Editing a minibinder against a PRC-barrel domain containing protein

Target sequence: MAIKLIRVKSGEDIVGDIVGENEENLTIENPAVIMQLADGRSNKVNVGLVPWSPFSHESKVKVDRDWVVFVTTPVKDILNNYNQIFGSGIVVPDVRVDGKTLLTG

Starting binder sequence: SNPNALFVFSQDGDAPLSARVDLETGEVVARGKSPEDARELERRVREIEAGSPRALVREIMRIANEIEDESEQ

Computed backbone of the complex, before any changes:
Amino acid sequence: MAIKLIRVKSGEDIVGDIVGENEENLTIENPAVIMQLADGRSNKVNVGLVPWSPFSHESKVKVDRDWVVFVTTPVKDILNNYNQIFGSGIVVPDVRVDGKTLLTG
Amino acid sequence: SNPNALFVFSQDGDAPLSARVDLETGEVVARGKSPEDARELERRVREIEAGSPRALVREIMRIANEIEDESEQ
């Protein structure tokens, strides 16, 4: 899954699946804003993913390229947890190739 | 998949507690190494009075950290 981190001009960091792109636009499926606690007490639970457009019926959002500051690869923790929302719901370690991946139904 | 869900987890990747909230149905599902902690998180999340999805996420993060701190005792 080619999930990217997109910084937009509002200052928000968006994680989502770039499913379309051209010279004028990016189309992001299931875009979620990354939120962190400013001073999380133990730093053990300190990241939230919240829908970027929670009032839309559509899973895809088209964004002008001019509104994008940069596109990069999200860190492994963000990617894995994004996939828990929009994947199978399996809680999987960050290992993608193994013989011991836990599968939960 | 449901684009109107939020998720809370630890940045360290193997957090003992995590939670998903379906903003359309209100369904709350938590996971953790301790089923008791996961059920406690679900109970407390359902009681949150938040004015926005982002406020809700902040509260869930705080509650999950509190539960984990208590479990480490």

All structures and binding outcomes described here are computed predictions rather than laboratory measurements.

1. In silico, the R54→M variant's affinity is on par with that of its parent, the starting design. On the binder's second helix, R54 forms a salt bridge with target E12 and lies against target V33, M35 and V50. Methionine gives up the bridge but keeps the hydrophobic contacts, suggesting that a long side chain can serve here without a positive charge. The edit is not kept.

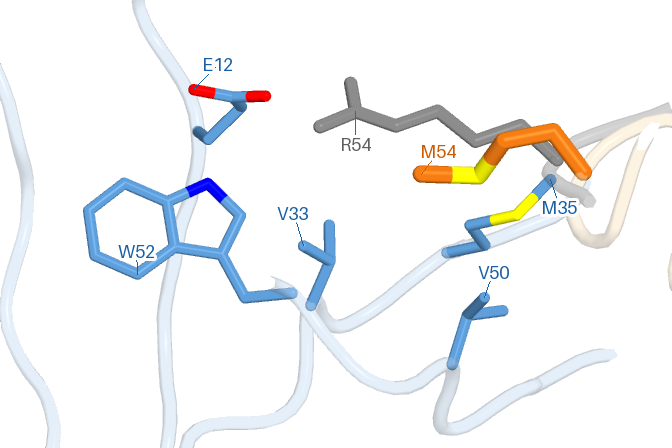
R54→M beside target E12, V33, M35 and V50, with the old side chain gray, the new one orange and target residues blue. Dashes in these pictures mark polar contacts in a single prediction; the text goes by what most predictions agree on, which may be fewer bonds.

2. Following S10→Y, predicted affinity stays at the parent's level. Serine, on the binder's first strand, only grazes target K44, V45 and N46. The larger tyrosine rests against K44, but the binder moves and its Q11 leaves target V47, perhaps cancelling the gain. Serine stays.

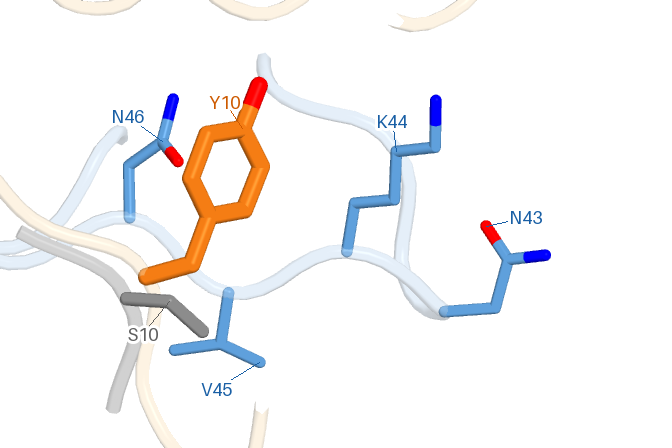
S10→Y with target K44, V45 and N46.

3. The model says N65→L leaves the interface about as strong as the parent's. Asparagine, on the second helix, makes only marginal contact, whereas leucine settles against target L37, D39, K44 and N46. Most of these neighbors are polar, which may be why a hydrophobic side chain earns nothing. The parent is unchanged.

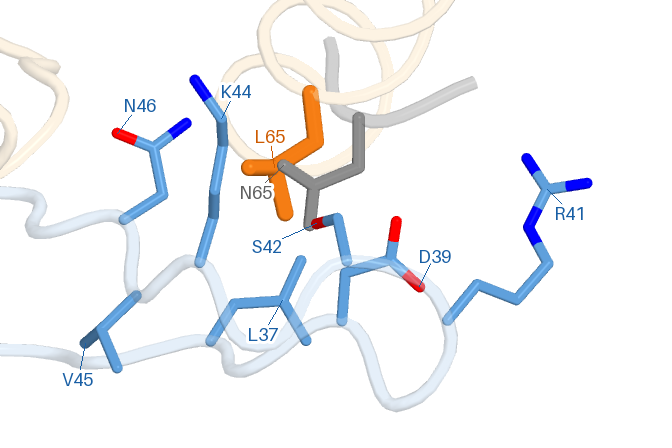
N65→L among target L37, D39, K44 and N46.

4. With S10→D and Q11→R, the binder is expected to bind about as strongly as the parent. Aspartate skims target K44, V45 and N46 as serine does, and arginine, in the following loop, preserves glutamine's contact with target V47. Neither new charge finds a salt bridge, and neither edit is kept.

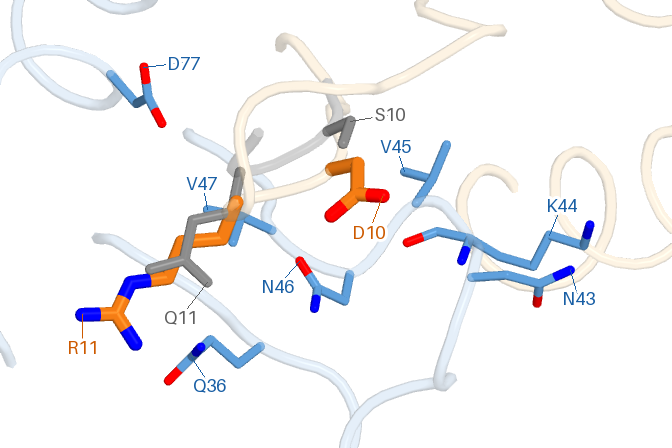
S10→D and Q11→R near target K44, V45, N46 and V47.

5. For the design with D12→L and P53→V, computed affinity declines relative to the parent. The parent's loop residue D12 brushes target N43 and D77, and its P53, on the second helix, brushes target V50 and P54. The variant cannot be placed reliably on the target, so contacts do not explain the loss. Both edits are dropped.

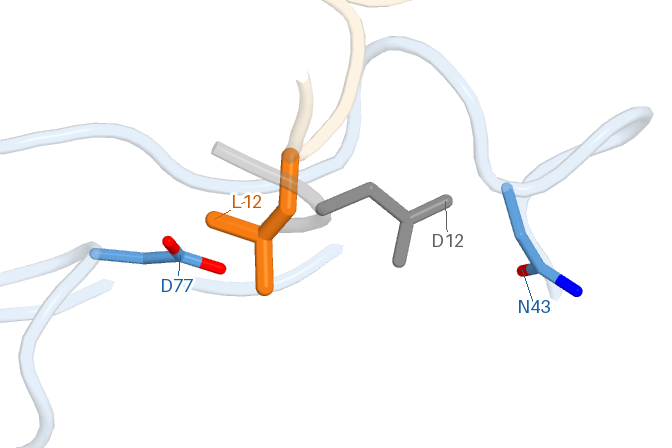
D12→L near target N43 and D77, with the variant superimposed on the parent's pose.

6. Modelled affinity following L23→V and D69→T is maintained. The binder's loop residue L23 reaches target P51, which the shorter valine fails to hold, while T69 on the second helix only grazes target S42. The binder resettles so that its N4 hydrogen-bonds to the backbone of target S56 and its V8 meets target V45, possibly compensating. The parent stands.

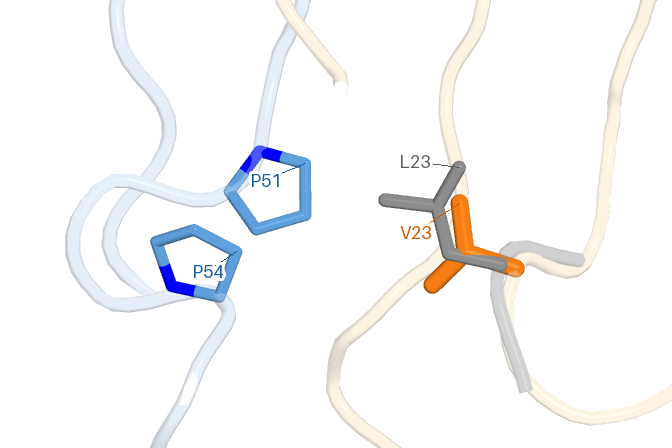
L23→V beside target P51 and P54.

7. According to the model, M61→G preserves the strength of the interface. Methionine extends from the second helix across target Q36, L37, N46 and V47. Glycine has no side chain to do this, but its backbone hydrogen-bonds to N46, and binder V57 moves from target M35 and G48 to L37. This rearrangement may offset the lost packing. Methionine stays.

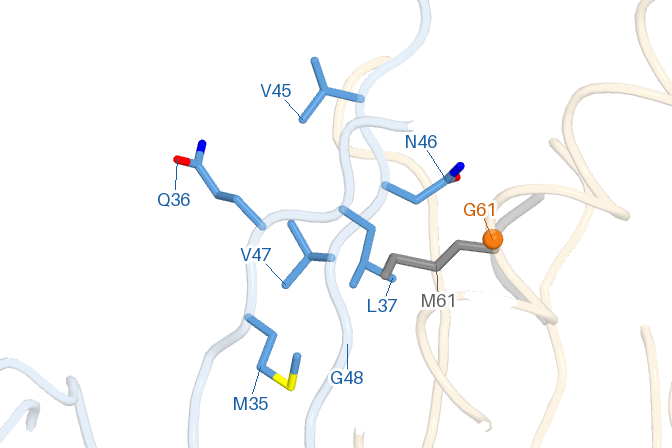
M61→G facing target Q36, L37, N46 and V47.

8. If the binder carries Q11→D and R54→V, it is predicted to bind less strongly than the parent. The edits replace side chains that touch target V47 and target E12, V33, M35 and V50, respectively. No trustworthy bound arrangement emerges, so explanations are tentative: aspartate may be repelled by nearby target D77, or valine may be too short to stand in for arginine. Both are discarded.

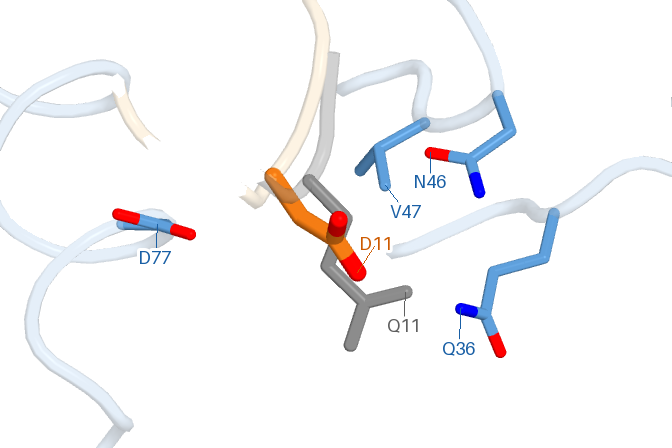
Q11→D near target V47 and D77, with the variant superimposed on the parent's pose.

9. In silico, the R58→F variant matches the parent in affinity. From the second helix, arginine and phenylalanine both lean on target M35. The nonpolar stem of arginine apparently serves that contact as well as an aromatic ring does. Arginine is retained.

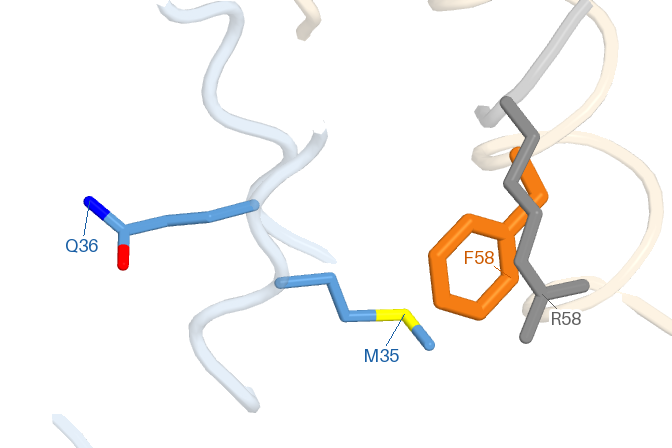
R58→F beside target M35 and Q36.

10. Following E72→W, predicted affinity increases over the parent's. Near the end of the second helix, glutamate forms a salt bridge with target K44, which tryptophan hardly contacts. The binder changes position and its V57 loses target G48, so the contacts offer no explanation for the gain. This design becomes the parent.

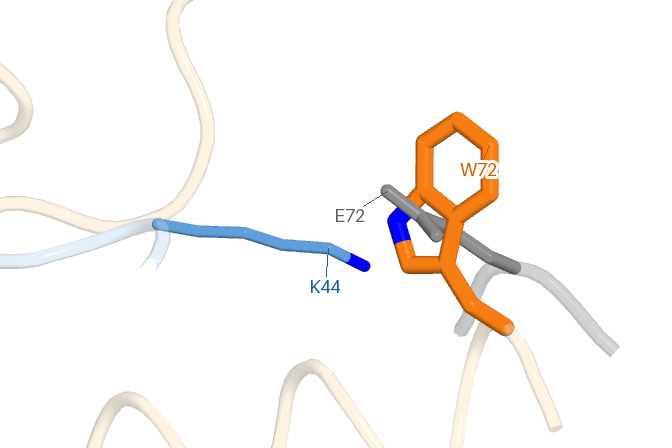
E72→W beside target K44.

11. The model says F9→I with M61→T weakens the interface. On the first strand, F9 makes backbone hydrogen bonds to target N46 and V47 and nestles against target V47, L49 and N81. Isoleucine keeps only the backbone bond to V47. On the helix, threonine holds target L37 and N46 but loses V47. Hydrogen bonds from binder S10 and Q11 also disappear, though binder N65 gains one. Reduced packing around V47 is a plausible cause, but the edits cannot be judged separately. Neither is kept.

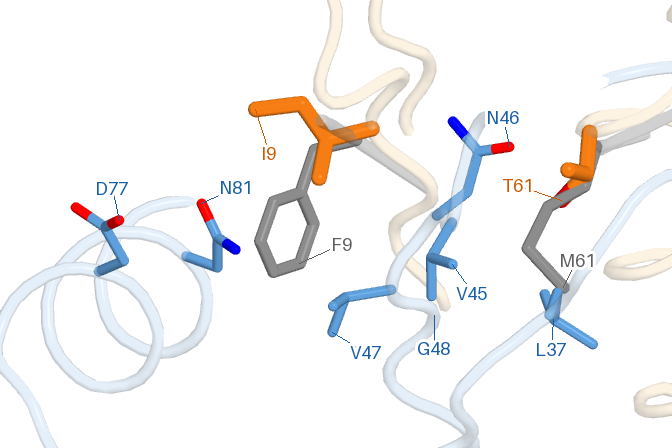
F9→I and M61→T with target L37, N46, V47 and N81.

12. Given P3→R and G13→P, the binder is expected to bind more strongly than the parent. Both sit in loops. P3 rests on target S59, arginine only skims target N30, S59 and F86, and position 13 has no lasting contact before or after. As the binder adjusts, its N4 hydrogen-bonds to the backbone of target P54, its F9 reaches target I78 and its S10 meets target V45. The benefit may therefore be indirect, perhaps through altered loop flexibility. Both edits pass into the new parent.

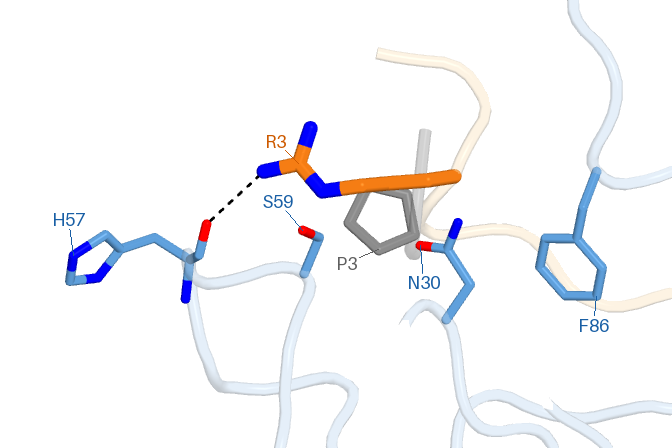
P3→R near target N30, S59 and F86, with the earlier binder superimposed on the new pose.

13. With M61→F and A64→M, computed affinity improves over the parent's. Phenylalanine keeps methionine's contacts with target L37, N46 and V47 and spreads to target M35, Q36 and G48. A helical turn away, position 64 trades contact with target V45 for a light touch on N46. Binder Q11 gains a backbone hydrogen bond with V45 and binder D12 a salt bridge with target K44, while binder F9 and S10 each lose a hydrogen bond. The broad ring plausibly suits the face of these target strands, though credit belongs to the pair. This design is now the parent.

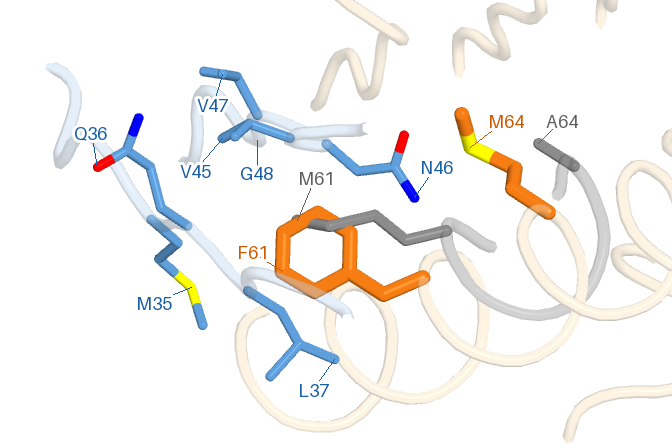
M61→F and A64→M facing target M35, L37, V45, N46 and V47.

14. Predicted affinity following D12→W decreases relative to the parent. Tryptophan still lies against target K44 but cannot form aspartate's salt bridge. In this parent, the loop position seems to gain more from complementary charge than from bulk. Aspartate stays.

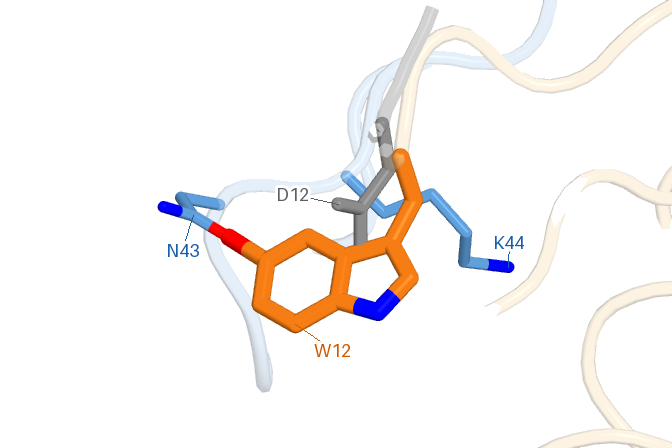
D12→W beside target N43 and K44.

15. In the model, R3→V with R54→V loosens the interface. Position 3 contacts target F86 as either arginine or valine. At position 54, valine keeps target M35 but loses target V33 and the salt bridge to target E12. That makes R54→V the likelier cause, as design 8 also suggests, although neither design isolates it. Both edits are dropped.

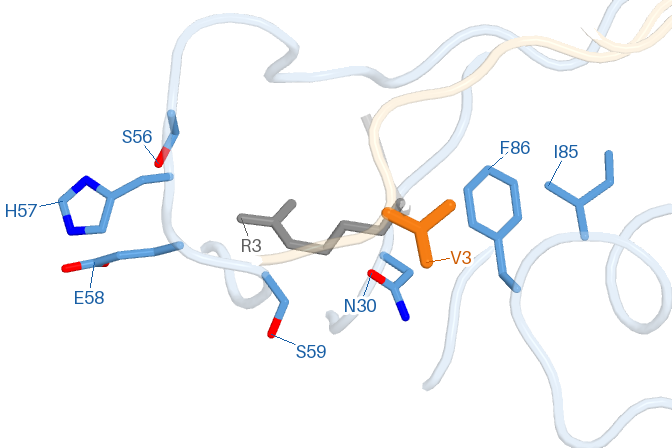
R3→V near target N30, S59 and F86.

16. If the binder is edited by R54→E, it is predicted to bind less strongly than the parent. Like valine, glutamate holds target M35 but loses target V33 and the bridge to target E12, which it may also repel. Since methionine keeps V33 and is tolerated in design 1, hydrophobic reach may matter more than the bridge itself. Arginine remains.

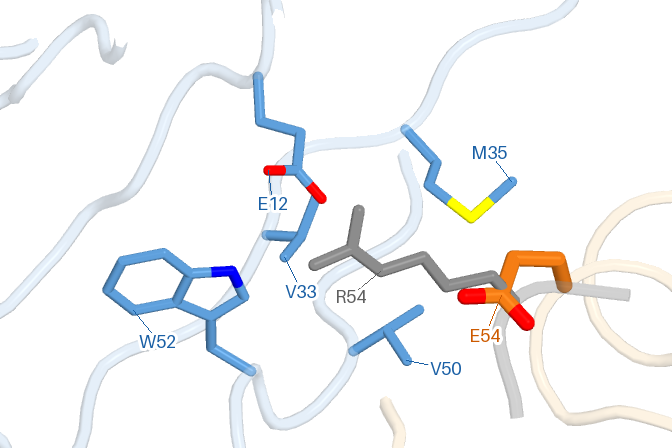
R54→E beside target E12, V33 and M35.

The best overall is design 13, which carries P3→R, G13→P, M61→F, A64→M and E72→W. Its interface is modelled with confidence, and it is predicted to bind far better than the starting design.

Final binder sequence: SNRNALFVFSQDPDAPLSARVDLETGEVVARGKSPEDARELERRVREIEAGSPRALVREIFRIMNEIEDESWQ

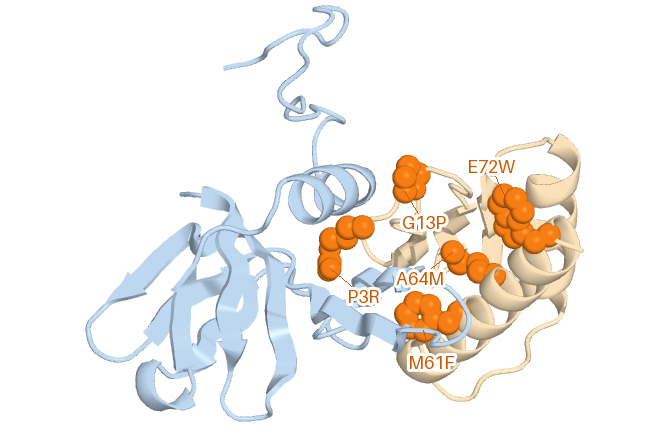
The final complex, with the target pale blue, the binder pale orange and side chains that differ from the start as orange spheres.

For this target, the predictions favor a binder that pairs with an exposed strand and covers the adjoining hydrophobic surface. Binder F7, F9 and Q11 make backbone hydrogen bonds to target L49, V47 and V45, respectively, and both phenylalanines also meet the target helix around N81. On the binder's second helix, they favor a long side chain at 54 reaching target V33 and M35, and nonpolar contact with M35 from 57 and 58. Phenylalanine at 61 is favored together with methionine at 64, although 61 tolerates glycine in the starting design. In the binder's loop, aspartate at 12 suits target K44. Binder W72 and the R3 and P13 pair also help, for reasons their own contacts leave unclear. The predictions argue against short or acidic side chains at 54, large hydrophobic ones at 12, and shrinking 9 and 61 together.